Designing a minibinder against CsrA

The binder covers a surface of CsrA made mostly of β-strands, where exposed backbone edges run beside isoleucine and valine side chains and several charged residues. The target, a translational regulator from Spirochaetota, has this sequence: MLILSRKTNQKIFIGDSIELTIIEIRGDQVKVGVEAPRSVKIFRQEVYEEIQRENRAASDSPWSPNSLPQLPV

The 73-residue starting binder is: EPVRYEFWVPIRLLEASRDTKKYSAPFVTSEGVEFTIFFSEDLRTGAVRVYRVRSSEGRVTVRDENGVYEFNN

In silico complex, binder last:
């Protein structure tokens, strides 16, 4: 008899290309594993928001295309 | 060629009962697509199961060892 799964981390595929595994839950955090094509990166949301905040600060630089309410963004 | 990595994600406790806790963890792709993984922990066995995935694009297909699931927001 082949035992394919006991009590292991669940592995899920989101769409065709993103493999996500829940590895470990510890207190108020979960460790996740991701396998995805190089063109697709996965971030936790607060890291992405920090990147976007930094980008908005940089986009107030001279080359920013749509930074003001008078010009659509 | 896929890239594999691991990271910790803060989780939000959604529900706690005697035998089960339910959590959510938000993620964002490099393309700006947001998705949230909802998963449960069976406190008696330690088993973890994803029971819902929500995507800013509205519909997401998830596949695991038990089959293919479509989740709608």
């Amino acid at each position: 008899m082949l035992i394919l799964s006991r009590k292991t981390n669940q592995k899920i595929f989101i769409g065709d290309s993103i493999e996500l595994t829940i590895i470990e839950i510890r207190g108020d955090q979960v460790k996740v594993g991701v396998e995805a094509p190089r063109s697709v990166k996965i971030f936790r949301q607060e890291v992405y928001e920090e990147i976007q905040r930094e980008n908005r600060a940089a986009s107030d630089s001279p080359w920013s295309p749509n930074s003001l309410p008078q010009l659509p963004v | 060629e896929p890239v594999r990595y691991e990271f910790w994600v803060p989780i939000r406790l959604l529900e706690a009962s005697r035998d089960t806790k339910k959590y959510s963890a938000p993620f964002v792709t490099s393309e700006g697509v947001e998705f949230t993984i909802f998963f449960s922990e069976d406190l008696r066995t330690g088993a973890v199961r994803v029971y819902r995935v929500r995507s800013s694009e509205g519909r997401v297909t998830v596949r695991d060892e038990n089959g293919v699931y479509e989740f709608n927001n």

All structures and binding outcomes here are a model's predictions, untested at the bench. Each variant changes the parent sequence, meaning the best binder so far, and is compared with it. Changes are always in the binder, and target residues are marked as such.

Q: Binder V48, in strand 5, rests against target I22. What does V48→T do?

A: Predicted binding is essentially unchanged, and the starting binder remains the parent sequence. T48 keeps target I22, adds target I25 and forms a backbone hydrogen bond to target T8. Threonine's valine-like shape probably lets it fill the same space.

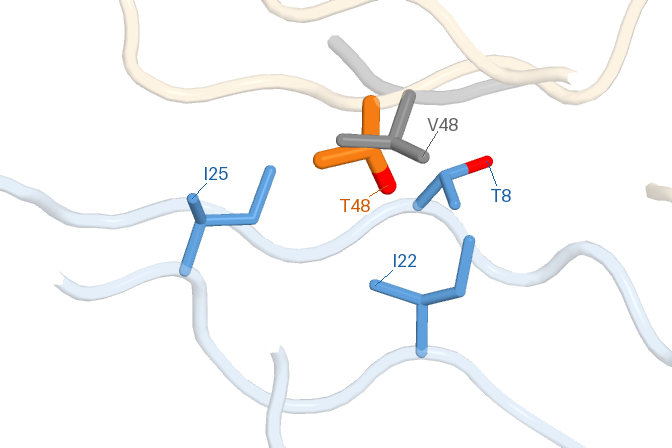
V48→T is shown with the old side chain gray, the new one orange, and target T8, I22 and I25 blue. Dashes in these pictures mark polar contacts in a single prediction; the text counts only contacts that most of the models share.

Q: Binder loop residue S30 hydrogen-bonds to the backbone of target S39 and K41, while binder R49 in strand 5 grazes target Q10. How does S30→E/R49→N fare?

A: It comes out about level in the prediction. E30 loses serine's side-chain hydrogen bonds but keeps backbone pairing with target K41 and meets target F43, which may compensate. N49 stays at the fringe.

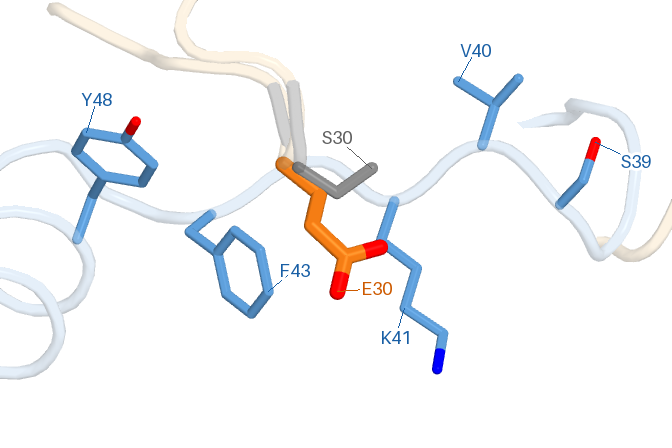
S30→E is shown with target S39, V40, K41, F43 and Y48.

Q: Binder W8, in strand 1, lies across target E24, R26, Q29, V30 and K31. What follows from W8→D?

A: Predicted binding hardly moves. D8 only brushes the target, and binder E6 loses its salt bridge to target K31. The contacts do not explain why these losses are tolerated.

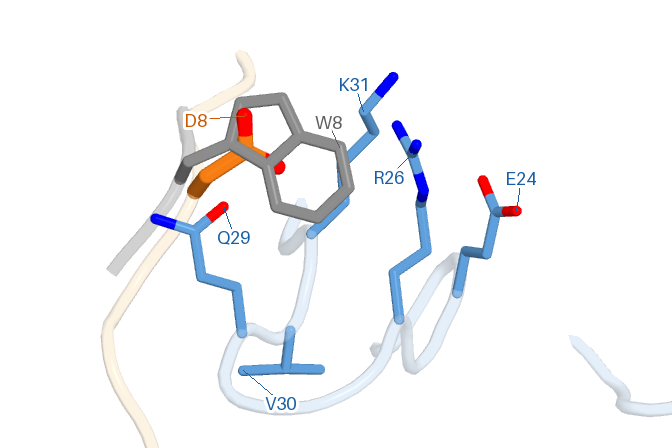
W8→D appears beside target E24, R26, Q29, V30 and K31.

Q: Binder V50, in strand 5, touches target Q10 and I12. What happens when it changes along with that broad tryptophan contact, in W8→D/V50→I?

A: The prediction is about the same, so neither change is kept. I50 reaches target I22 and makes a backbone hydrogen bond to target Q10, while D8 again makes little contact. Binder V48 loses target I22, suggesting that packing is mostly redistributed.

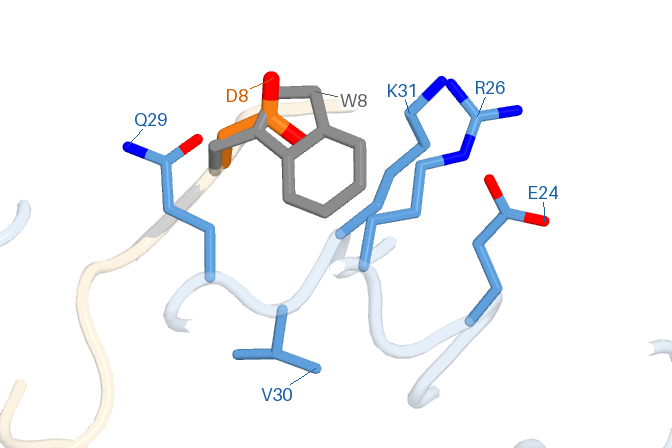
The W8→D change is drawn with target E24, R26, Q29, V30 and K31.

Q: Binder V9, in strand 1, pairs its backbone with target V30 and leans on target R44. What is the effect of V9→L?

A: Predicted binding is improved, and this variant becomes the parent sequence. L9 keeps both contacts and adds target V32, although nearby binder residues give up some packing. The longer side chain probably reaches further into the hydrophobic surface.

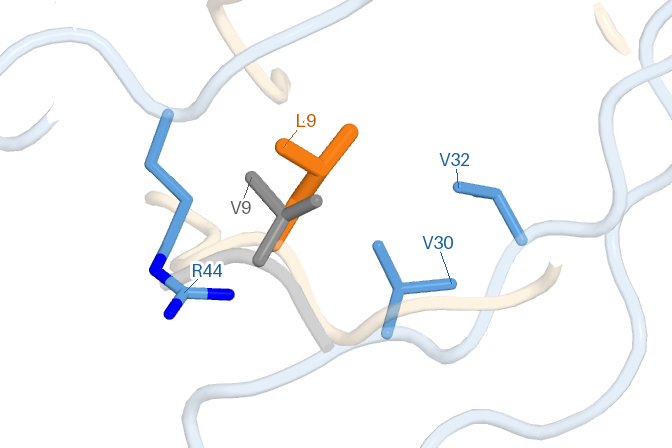
V9→L is shown with target V30, V32 and R44.

Q: Binder G46, in strand 5, skims target R6, K7 and T8. How does G46→Q compare?

A: Predicted binding stays much as it was. Q46 only grazes target S5 and R6, so the added side chain seems to find little to hold.

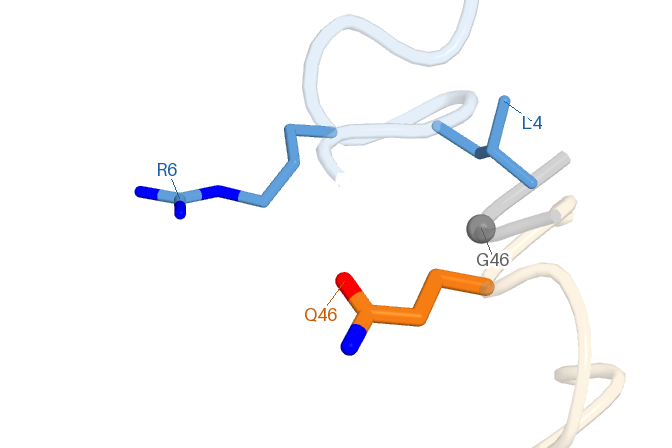
G46→Q appears with target L4 and R6.

Q: Binder E41, in strand 4, sits against target I25. What does E41→F do?

A: The variant roughly ties with the parent sequence in the prediction. F41 also contacts target I25, and its ring finds no further partner, which may be why the added hydrophobicity earns nothing.

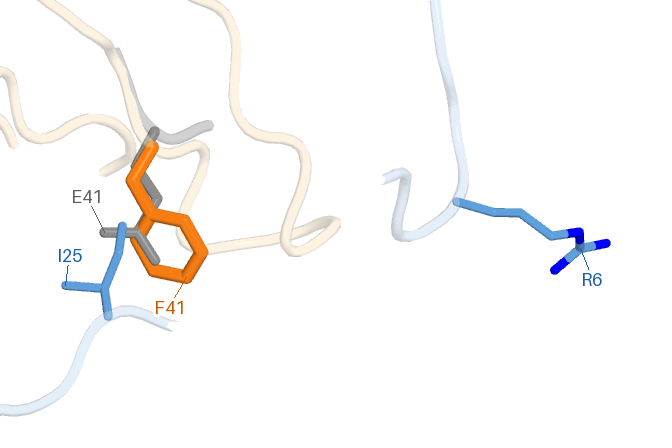
E41→F is drawn beside target R6 and I25.

Q: Binder L43 lies in a loop and makes no lasting contact with the target. What comes of L43→P?

A: Predicted binding is effectively unchanged. P43 also stays clear of the target, and the loop apparently accepts proline's restricted backbone.

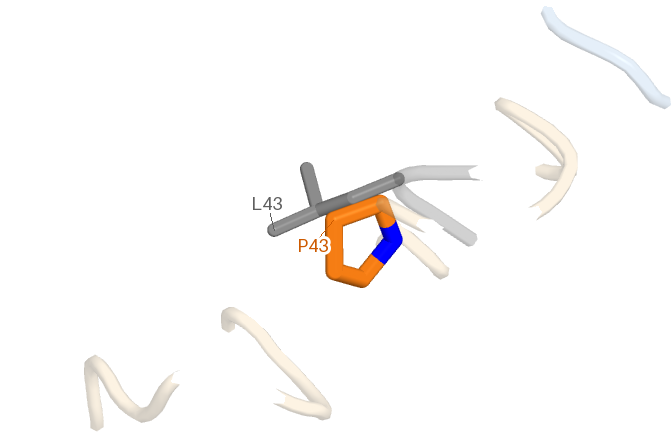
L43→P is shown with no target residue near enough to draw.

Q: And what of L43→S, which puts a small polar side chain at that same loop position?

A: It is predicted to bind about as well as the parent sequence. S43 has no steady target partner either, so this position probably contributes little to the interface.

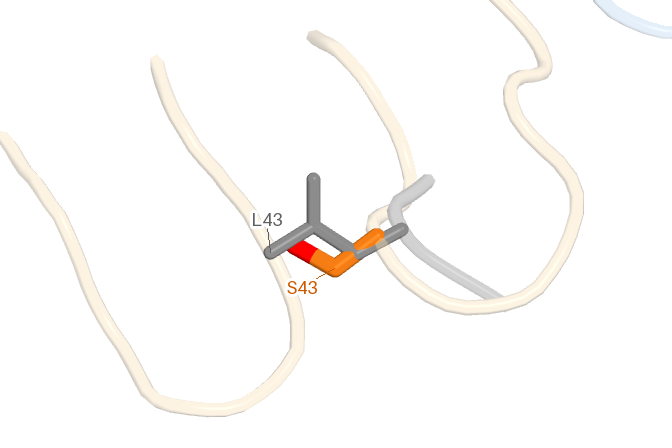
L43→S appears without target residues, none being close enough.

Q: Binder A25, in strand 3, lightly touches target V30. How does A25→E fare?

A: Predicted binding is greatly reduced, and alanine stays. E25 only brushes target R44. Despite some new contacts elsewhere, binder F7 loses target I42, binder F27 loses target L20, and binder S30 loses its hydrogen bond to target S39. A larger, charged side chain probably fits poorly beside this hydrophobic patch and disturbs its neighbours.

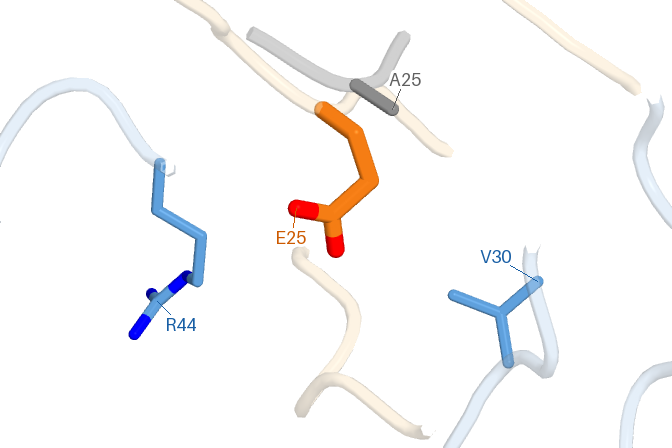
A25→E is shown with target V30 and R44.

Q: What happens when E41→G removes the binder side chain that meets target I25?

A: There is little difference in predicted binding. G41 only skims target L4, while binder L43 and V48 pick up target L2 and L4, respectively. With glutamate, phenylalanine and glycine faring alike, the contact at this position looks dispensable.

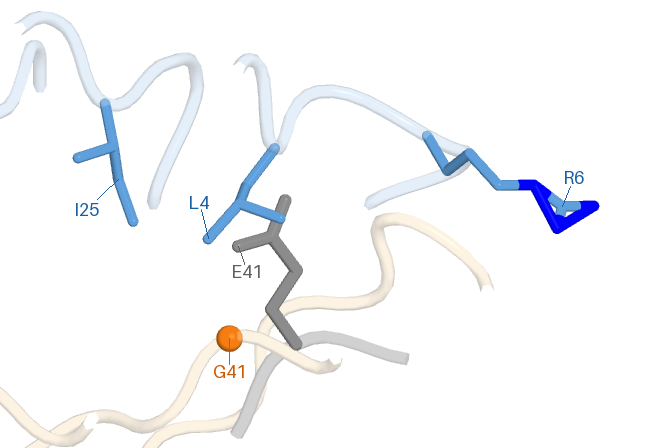
E41→G is drawn with target L4, R6 and I25.

Q: Binder F7, in strand 1, pairs its backbone with target V32 and nestles against target V32, V34 and I42. What does F7→M do?

A: The variant is predicted to bind more tightly, and M7 joins L9 in the parent sequence. The backbone pairing holds, and the side chain now contacts target V34, I42 and F43. Flexible methionine may follow this hydrophobic surface better than a rigid ring.

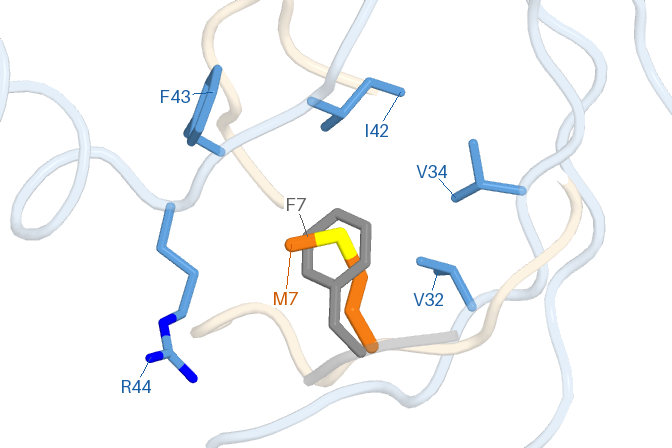
F7→M appears among target V32, V34, I42, F43 and R44.

Q: Binder F39, in strand 4, covers target I22, I25 and V30. How does F39→V compare?

A: Predicted binding holds about steady. V39 scarcely reaches target I25, but binder V48 now contacts that residue and binder T29 meets target V40, possibly offsetting the lost ring.

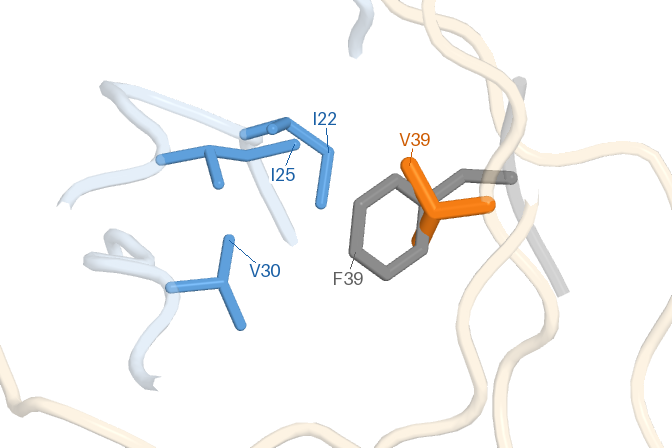
F39→V is shown with target I22, I25 and V30.

Q: Binder L9 touches target V32 and R44, and binder R63 in strand 6 has backbone pairing and side-chain packing with target F13. What follows from L9→T/R63→E?

A: This variant comes out behind in the prediction and is dropped. T9 keeps its backbone pairing but loses target V32, while E63 leaves target F13 and pairs with target K11. Lost hydrophobic contact at either site could be responsible, since neither change is tested alone.

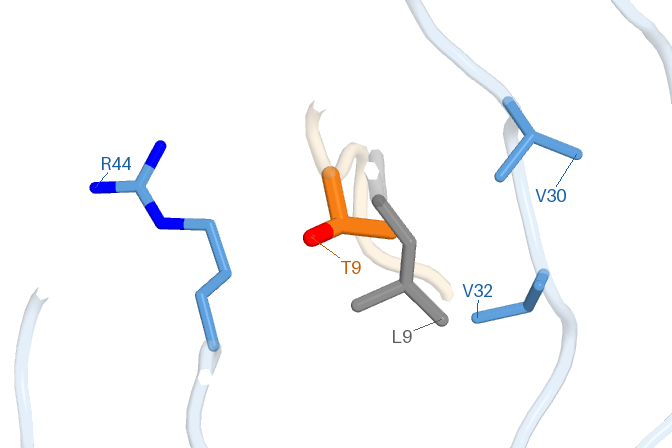
L9→T is drawn beside target V30, V32 and R44.

Q: Binder E1, at the chain's start, barely reaches target R38 in the current parent sequence, and binder V48 rests on target I22. What does E1→G/V48→T do?

A: It comes out ahead in the prediction, and both changes are carried forward. G1 still grazes target R38 and T48 still touches target I22, so the contacts offer no clear reason. V48→T alone was neutral, but in a different parent sequence, so neither change can take sole credit.

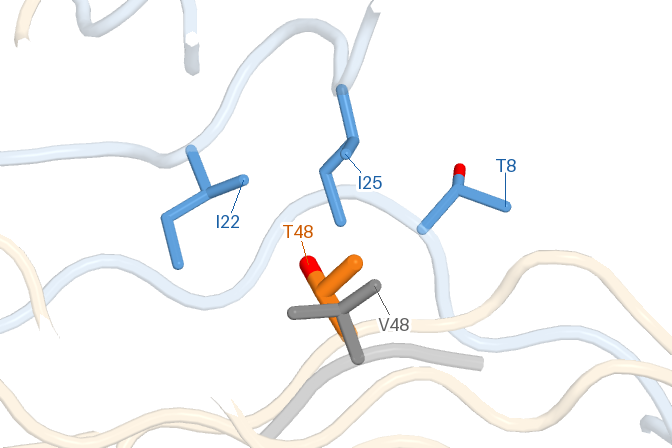
V48→T appears with target T8, I22 and I25.

Q: Binder E34, in strand 4, makes glancing contact with target Q45. How does E34→F fare?

A: Predicted binding is about the same. F34 lies against Q45 and Y48 of the target's helix, a contact that may be too peripheral to matter.

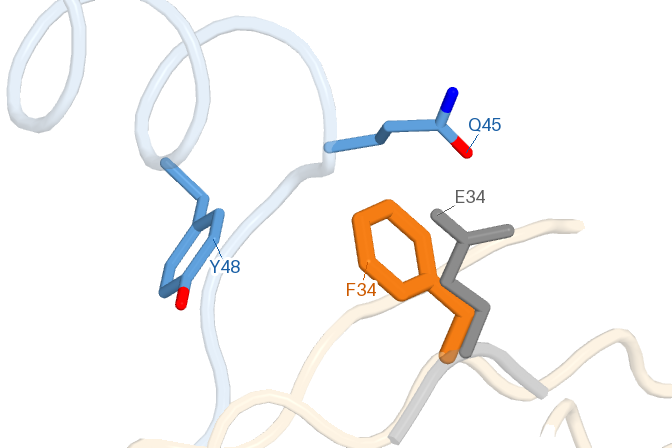
E34→F is shown with target Q45 and Y48.

Q: Binder R4, in strand 1, forms a salt bridge with target E35. What is the effect of R4→E?

A: The prediction barely shifts, and arginine stays. E4 sits against target E35 despite their like charges. Surrounding water may screen both the old attraction and the new repulsion.

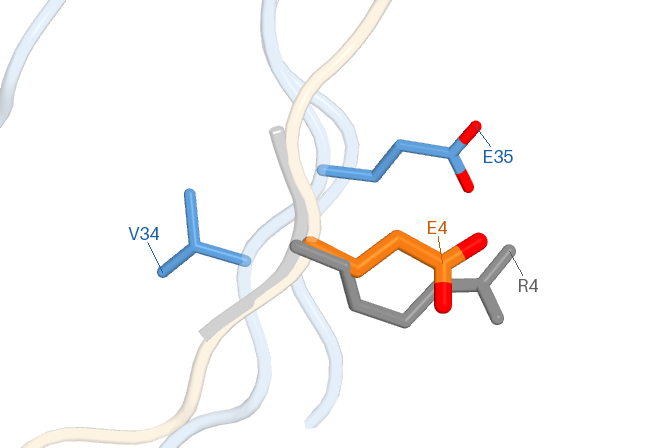
R4→E is drawn with target V34 and E35.

The best design overall carries E1→G/F7→M/V9→L/V48→T and comes out far ahead of the start in the prediction, with a confidently modelled interface. Its sequence is: GPVRYEMWLPIRLLEASRDTKKYSAPFVTSEGVEFTIFFSEDLRTGATRVYRVRSSEGRVTVRDENGVYEFNN

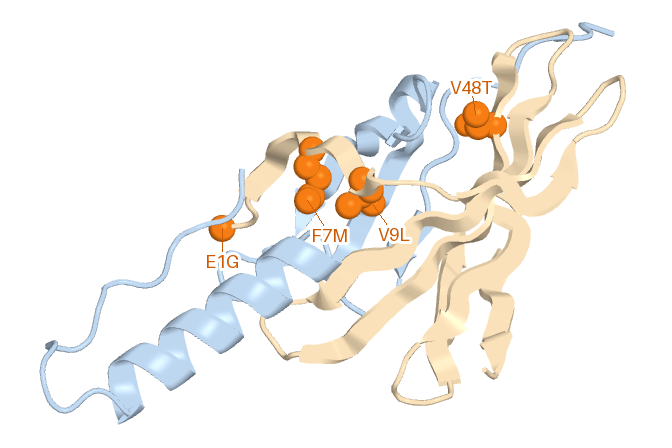
The final complex shows the target in pale blue and the binder in pale orange, with side chains that differ from the start as orange spheres.

The predictions favor a binder that pairs with this target's exposed backbone. Binder V3, Y5, M7, L9 and I11 hydrogen-bond along target A36, V34, V32, V30 and D28. Binder V28 and S30 pair with target F43 and K41, and binder T61 and R63 with target G15 and F13. Hydrophobic binder residues such as F27, F35 and I37 cover target I14, L20 and I42.

Among binder side chains, the clearest predicted preferences are flexible, hydrophobic methionine at position 7 and leucine at position 9, long enough to reach target V32. Glycine at 1 and threonine at 48 are favored as a pair. Binder positions 4, 8, 34, 39, 41, 43 and 46 tolerate the individual changes tried, even where a broad contact or a salt bridge disappears. The predictions favor keeping small, uncharged alanine at 25 over glutamate, and avoiding the combination of threonine at 9 with glutamate at 63.